Interviewer: How does the starting nanobody sit on its target, a TNase-like domain-containing protein from Alphaproteobacteria?

The target is: MFSSLILLAAASQCVAYVHDGDTLKRCDGQRLRLALIDAPEVAGSPSCQPRKRTTHWCDNAKGQAAKAALQRFMASGPVTIKYIGQQDFYGRPLVKVIVDGKDAGDYLIARGLARRWAR

The starting design is: EVQLLESGGGEVQPGGSLRLSCAASGFTFSFPNMHWYRQAPGKQREWVSTILSSGIAGYASSVKGRFTISRDNAKNTLYLQMSSLRAEDTAVYYCAKARGAFALEGDPTYWGQGTLVTVKP

Predicted starting complex, target first:
């Protein structure tokens, strides 16, 4: 008998797509956040409205590039997604995306497409 | 039930070409990322290529430029076009998928039975 957590985690692992440079989306609509990094938000996002505070990193060109880079990284080898057992401020589960022992967050930061989350 | 059935293996001379196929059933084929792996005699199974559901593809350095992964969602079939084959490409080739689009740490991988490729020196 598999534990309920293992069975539930297996069902919830239906990751549908890369949403943006630091967010994945499961088939049930749940968003997963890459641990401890921040990627630029695209223009038109709720966080990047003209009258909003500027604590968010808003850069449409880099936001699109970060999404594309994450997709390419996830195609560069076998991907393992690891829940780290924590959530961000908005309640999204934090994950690490690992390809061939390399962390996606580190990959994006090295290319200037993400930064360590300050808060 | 997930089923993956590879075909297209055989014997070929160095420099030759083969196209491997993987017929898939028991899941929505267009959804997951799909992979090719290979296992040479006496060696561990190694990753060869991945194609995302979006069509973005990646390759191990040893095969990049010689192998092309593709998918045909209308036929539920994954392909590996192999060219410029070398003796070191001799292996059993497997198509594979994770339970979801990507593997969670600790999840099983679904494997086909494999198809043998032999490159005669």
């Amino acid at each position: 008998m598999f534990s309920s957590l293992i069975l539930l985690a297996a069902a919830s692992q239906c990751v549908a797509y890369v949403h943006d440079g630091d967010t994945l989306k499961r088939c049930d609509g749940q968003r997963l956040r890459l641990a401890l990094i921040d990627a630029p938000e695209v223009a038109g996002s709720p966080s990047c409205q003209p009258r909003k505070r500027t604590t968010h990193w808003c850069d449409n060109a880099k936001g699109q590039a970060a999404k594309a880079a994450l997709q390419r990284f996830m195609a560069s080898g076998p991907v393992t997604i690891k829940y780290i057992g924590q959530q961000d401020f908005y309640g999204r589960p934090l994950v690490k995306v690992i390809v061939d022992g390399k962390d996606a967050g580190d990959y994006l930061i090295a290319r200037g497409l993400a930064r360590r989350w300050a808060r | 039930e997930v089923q993956l059935l590879e075909s297209g293996g055989g014997e070929v001379q160095p420099g030759g070409s083969l196209r491997l196929s993987c017929a898939a059933s028991g899941f929505t084929f267009s959804f997951p990322n799909m992979h090719w792996y290979r296992q040479a005699p006496g060696k561990q199974r190694e990753w060869v290529s991945t194609i995302l559901s979006s069509g973005i593809a990646g390759y191990a350095s040893s095969v990049k430029g010689r192998f092309t992964i593709s998918r045909d969602n209308a036929k539920n079939t994954l392909y590996l076009q192999m060219s410029s084959l070398r003796a070191e490409d001799t292996a059993v080739y497997y198509c594979a998928k994770a339970r979801g689009a990507f593997a969670l740490e600790g999840d099983p991988t679904y494997w086909g039975q494999g198809t043998l490729v032999t490159v005669k020196p």

Designer: Mainly through its CDR3 loop. Numbering sequentially along each chain, the binder's Phe102 lies against the target's Val15, Met74, Val79 and Ile81, Leu104 packs nearby, and Ala103 and Glu105 make backbone hydrogen bonds with target Ile81. Framework Trp47 covers the target's Ser76 to Pro78, while Phe31 in CDR1 and Leu52 and Ile56 in CDR2 add further contacts. Nothing here is measured in a lab: the structures are computed, and each effect is judged from the modelled interface.

Interviewer: Each round changes the parent, the best binder so far. What about tryptophan in place of Arg99 and phenylalanine in place of Ala101?

Designer: The predicted effect is strongly negative. In the parent's CDR3, Arg99 has no consistent partner and Ala101 only grazes the target's Val15. The variant cannot be placed reliably. Two large rings may crowd the loop, but neither can be singled out.

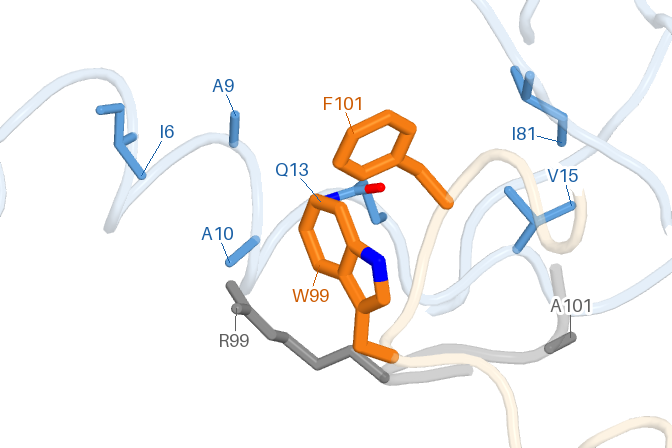
Tryptophan at 99 and phenylalanine at 101 overlaid near target Ala10, Gln13 and Val15, with old side chains gray, new ones orange and target residues blue. The close-ups each come from a single predicted structure, whose polar contacts are dashed; only those that persist from model to model count as bonds in the text.

Interviewer: And leucine in place of Ala103, with histidine in place of Glu105?

Designer: That is expected to be a much weaker binder. Both original residues bond to the target's backbone at Ile81, and Glu105 also lies against target Thr80 and Lys82. No dependable pose remains, perhaps because the new side chains disturb that backbone pairing.

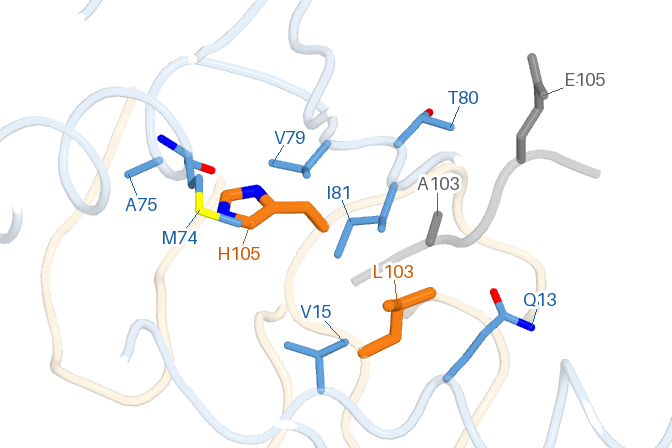
Leucine at 103 and histidine at 105 overlaid near target Val79, Thr80 and Ile81.

Interviewer: In CDR2, what does leucine in place of Ile56 do?

Designer: It has a large negative predicted effect. Ile56 rests on Gln71 in a target helix, and with leucine the binder's position becomes uncertain. The two side chains are the same size, so branching may matter, though that contact hardly explains so large a loss.

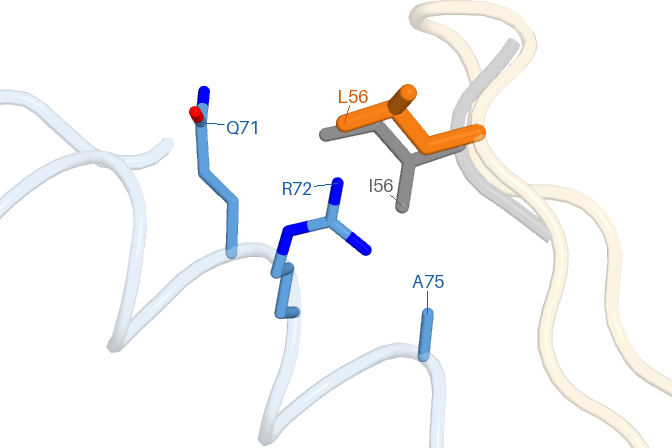
Leucine at 56 overlaid near target Gln71, Arg72 and Ala75.

Interviewer: What about glutamate in place of Gly100?

Designer: A far weaker binder is expected. This CDR3 glycine brushes the target's Cys14, and the variant has no convincing placement. The loop may need glycine's small size or its backbone freedom.

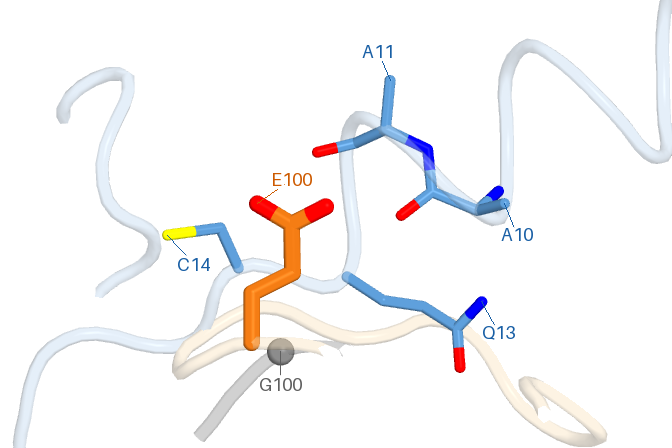
Glutamate at 100 overlaid near target Gln13 and Cys14.

Interviewer: And tyrosine in place of Arg99?

Designer: The predicted effect is negative. Arg99 has no lasting hold on the target, yet tyrosine leaves the pose in doubt. The contacts do not explain why.

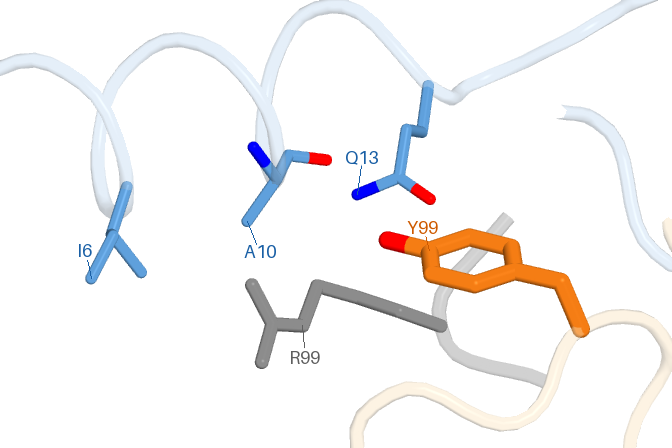
Tyrosine at 99 overlaid near target Ile6, Ala10 and Gln13.

Interviewer: How does methionine in place of Ala101 fare?

Designer: It is expected to be a much weaker binder. Alanine just reaches the target's Val15, and with methionine no clear arrangement emerges. A longer side chain may not fit the way this parent sits.

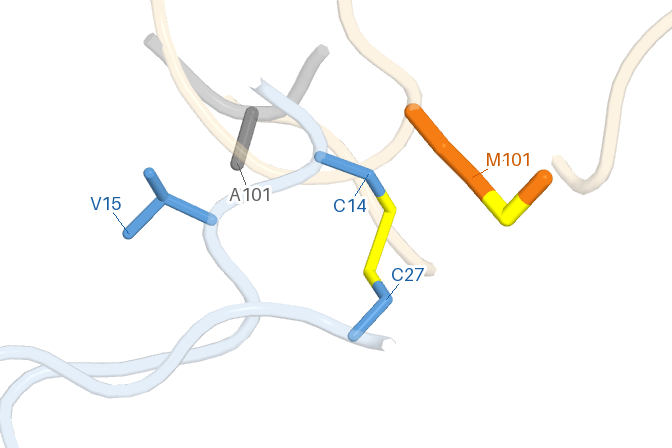
Methionine at 101 overlaid near target Cys14, Val15 and Cys27.

Interviewer: What about valine in place of Leu104?

Designer: The predicted effect is strongly positive, and this becomes the parent. Leucine meets the target's Gln13, Ile81 and Tyr83, while valine trades Tyr83 for Val79 as the pose shifts. The binder's Arg99 now reaches target Cys14, Ala101 bonds to the backbone of target Val15, and Phe102 gains target Val18. Ala103 and Glu105 now pair with the target's Val79. In exchange, Phe31 leaves target Cys14 and Cys27, and Ile56 leaves target Gln71. Valine is shorter and favors an extended backbone, which may let CDR3 settle in better.

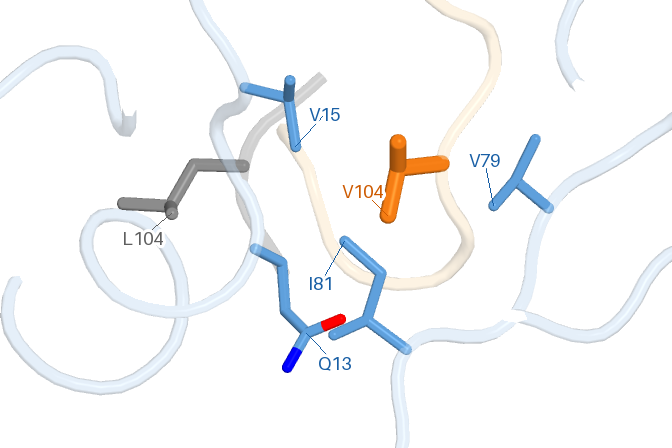
Valine in place of Leu104, in the new pose, beside target Gln13, Val15, Val79 and Ile81.

Interviewer: And histidine in place of Leu52, with valine in place of Ala103?

Designer: That is expected to be a weaker binder. Histidine loses leucine's nonpolar contact with the target's Ala75. Val103 keeps the backbone bond and adds target Pro78, while Arg99 gains a hydrogen bond to target Ala10 and Phe102 reaches target Ala75. The CDR2 loss may outweigh these gains, but either change could be responsible.

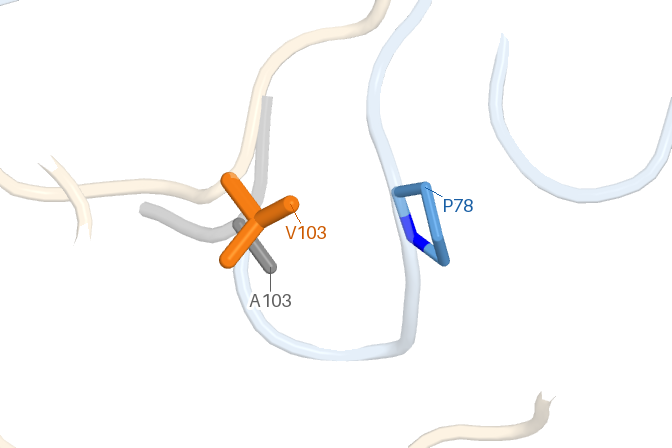
Valine in place of Ala103 beside target Pro78.

Interviewer: What happens with asparagine in place of Leu52 and alanine in place of Val104?

Designer: Together their predicted effect is strongly negative. Leu52 covers the target's Ala75, and Val104 meets its Gln13, Val79 and Ile81. The variant has no trustworthy pose, plausibly because both changes remove hydrophobic surface.

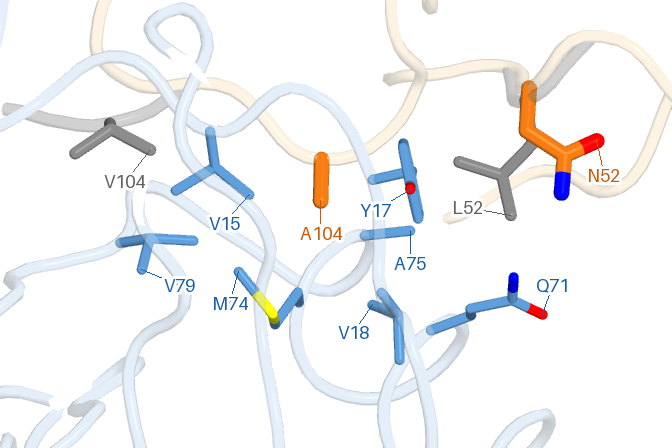
Asparagine at 52 and alanine at 104 overlaid near target Val15, Ala75 and Val79.

Interviewer: And leucine in place of both Arg99 and Ala101?

Designer: The predicted effect is about neutral, so the parent stays. Leu99 touches target Cys14 as arginine does. Leu101 keeps its backbone bond to target Val15 and adds the neighboring Ala16 and Tyr17, while the binder's Phe102 gains target Gln71. This pose seems to have room for larger side chains here, but extra contact need not bring a benefit.

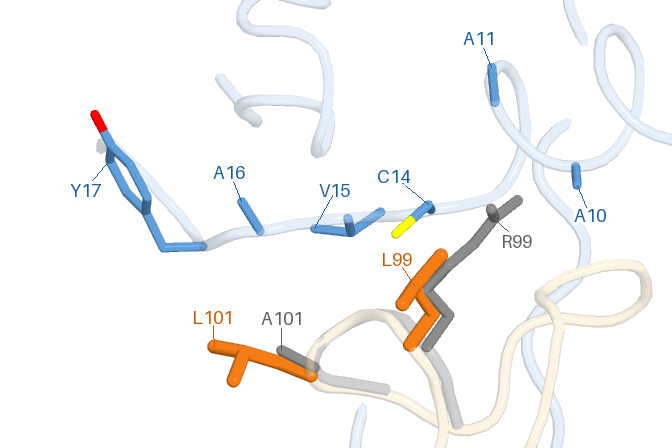
Leucines at 99 and 101 beside target Cys14, Val15, Ala16 and Tyr17.

Interviewer: What about arginine in place of Pro108?

Designer: A weaker binder is expected. This proline, late in CDR3, rests on the target's Ala10, whereas arginine finds no regular partner. The binder's Thr50 and Phe102 gain contacts on the target helix around Ala75, apparently without compensating. Lost packing, lost rigidity or the added charge could each matter.

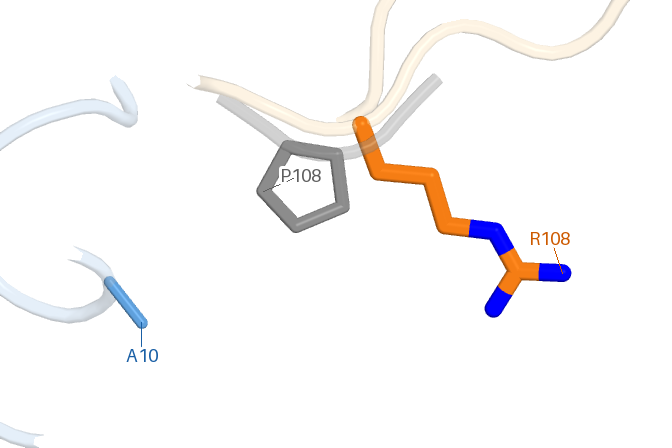
Arginine in place of Pro108 near target Ala10.

Interviewer: And isoleucine in place of Glu105?

Designer: That is expected to be a stronger binder, and it becomes the parent. The backbone bond to target Val79 stays, and isoleucine adds packing against the target's Pro78 and Val79. A branched hydrocarbon probably suits that nonpolar loop better than a carboxylate does.

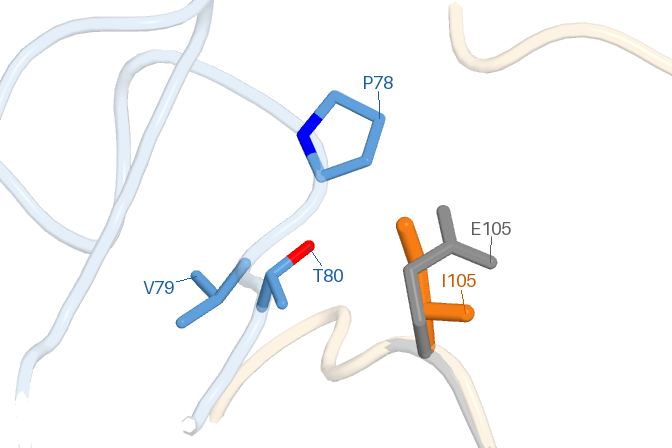
Isoleucine in place of Glu105 beside target Pro78, Val79 and Thr80.

Interviewer: What does serine in place of Ala98 do?

Designer: Its predicted effect is negative. Neither residue keeps contact with the target, so the interface offers no explanation. A hydroxyl at the base of CDR3 might unsettle the loop.

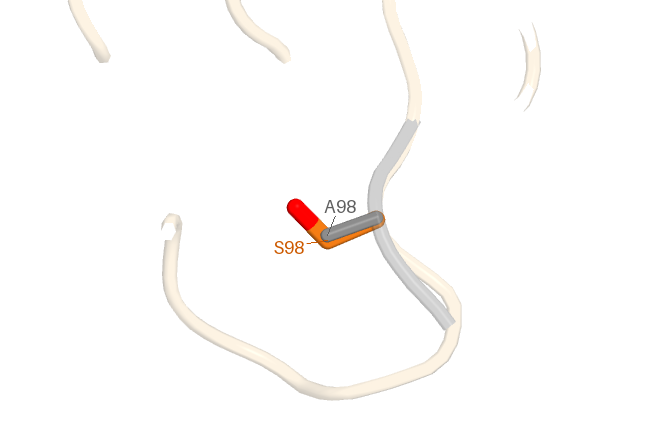
Serine in place of Ala98, with no target residue close enough to draw.

Interviewer: How about proline in place of Ala103, with glutamate in place of Ile105?

Designer: The pair is expected to give a much weaker binder. Both positions still bond to the backbone of target Val79. Glutamate hydrogen-bonds to target Thr80, and the binder's Trp47 and Phe102 reach target Ala75, but isoleucine's packing is gone. Undoing that earlier gain probably accounts for part of the loss.

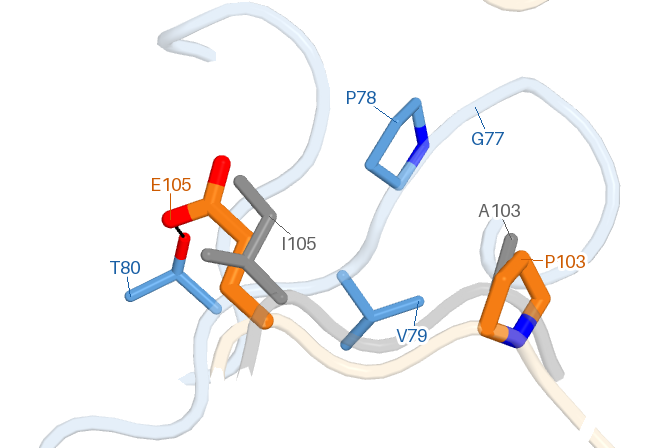
Proline at 103 and glutamate at 105 beside target Pro78, Val79 and Thr80.

Interviewer: And leucine in place of Phe102?

Designer: The predicted effect is large and negative. The ring nestles among the target's Val15, Val18, Gln71 and Met74, and without it the binder has no assured position. Leucine is also hydrophobic, so the site probably needs the ring's size and flat shape.

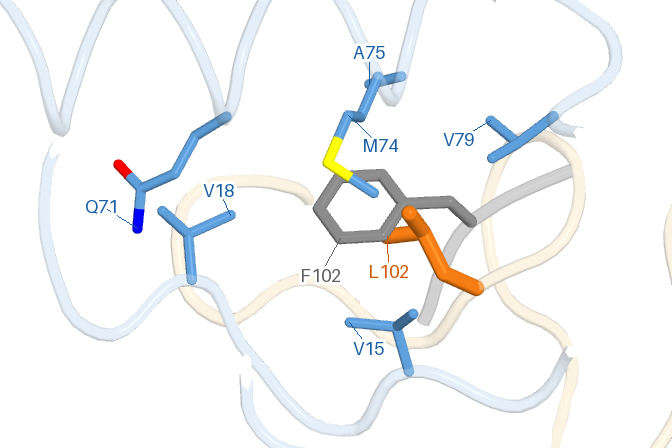
Leucine at 102 overlaid near target Val15, Val18, Gln71 and Met74.

Interviewer: What about proline in place of Ala103 on its own?

Designer: It is expected to be a weaker binder, by less than when paired with glutamate at 105. The backbone bond to target Val79 survives, so the contacts give no reason. Proline's ring may constrain the loop unfavorably.

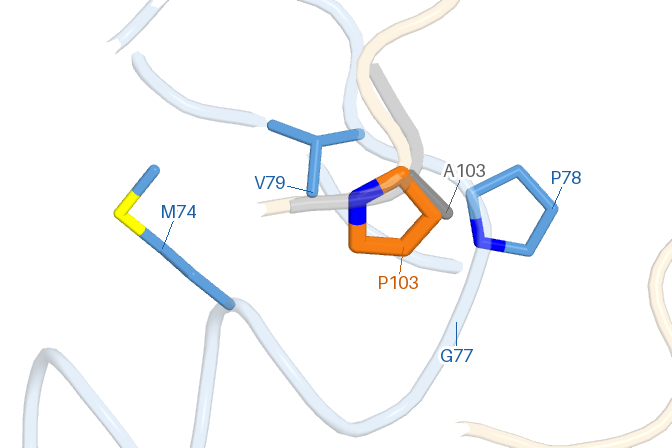
Proline in place of Ala103 beside target Met74, Gly77, Pro78 and Val79.

Interviewer: And aspartate in place of Ser53, with glutamate in place of Pro108?

Designer: The predicted effect is positive, and both changes carry forward. Neither position 53 in CDR2 nor 108 in CDR3 holds the target before or after, since in this parent Pro108 no longer rests steadily on target Ala10. The added negative charge might help at a distance, but the contacts do not show that, and neither change can take the credit alone.

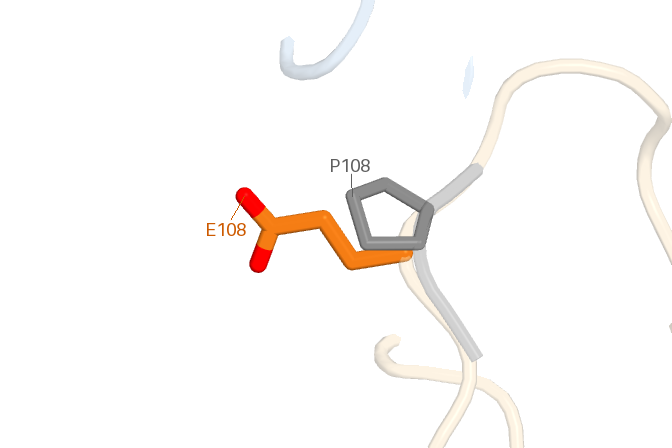
Glutamate in place of Pro108, with no target residue close enough to draw.

Interviewer: What about leucine in place of Gly100?

Designer: A much weaker binder is expected. Glycine skims the target's Cys14, Val15 and Cys27, and with leucine the pose is unresolved. Charged and nonpolar replacements both fare badly here, which suggests a need for space or backbone freedom.

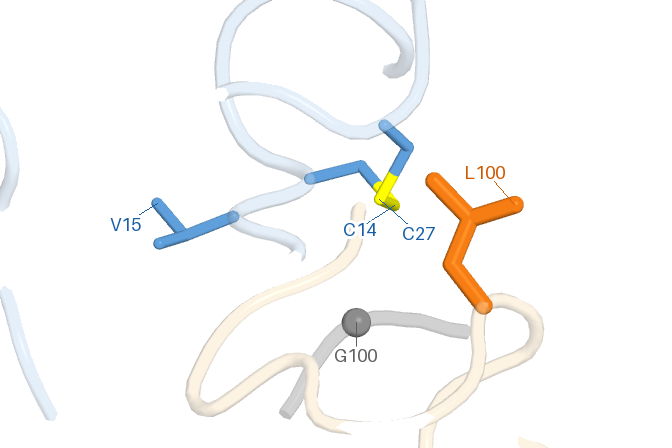
Leucine at 100 overlaid near target Cys14, Val15 and Cys27.

Interviewer: Which design comes out best overall?

Designer: The one carrying Asp53, Val104, Ile105 and Glu108, which has a confidently modelled interface and is expected to be a much stronger binder than the start.

Its sequence is: EVQLLESGGGEVQPGGSLRLSCAASGFTFSFPNMHWYRQAPGKQREWVSTILDSGIAGYASSVKGRFTISRDNAKNTLYLQMSSLRAEDTAVYYCAKARGAFAVIGDETYWGQGTLVTVKP

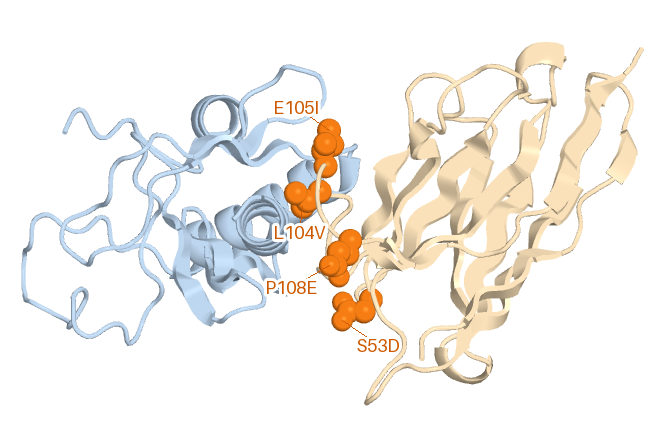
The whole final complex, with the target pale blue, the binder pale orange and the side chains that differ from the start as orange spheres.

Interviewer: So what does this target want from a binder?

Designer: The predictions favor a CDR3 that combines backbone hydrogen bonds with well-fitted hydrophobic side chains. Binder position 101 bonds to the target's Val15, and 103 and 105 bond to its Val79. Around those bonds, the preferences are an aromatic ring at 102 against target Val15, Val18 and Met74, a compact valine at 104 against target Gln13 and Val79, and isoleucine at 105 over target Pro78.

Outside CDR3, the modelled support comes from Trp47 on the target's Ser76 to Pro78, Thr50 and Leu52 on its Ala75, and Ile56 on its Arg72. Trp47 and Thr50 are never varied, and the acidic residues at 53 and 108 are supported only as a pair.

The predictions also favor keeping Gly100, Ala98, Ala103 and Ile56. They argue against losing the ring at 102 or putting proline at 103 and, from paired changes only, against polar residues at 52 or alanine at 104. Bulk at 99 and 101 calls for care: aromatic residues or methionine fare poorly in the starting design, while leucines are tolerated once the pose has shifted.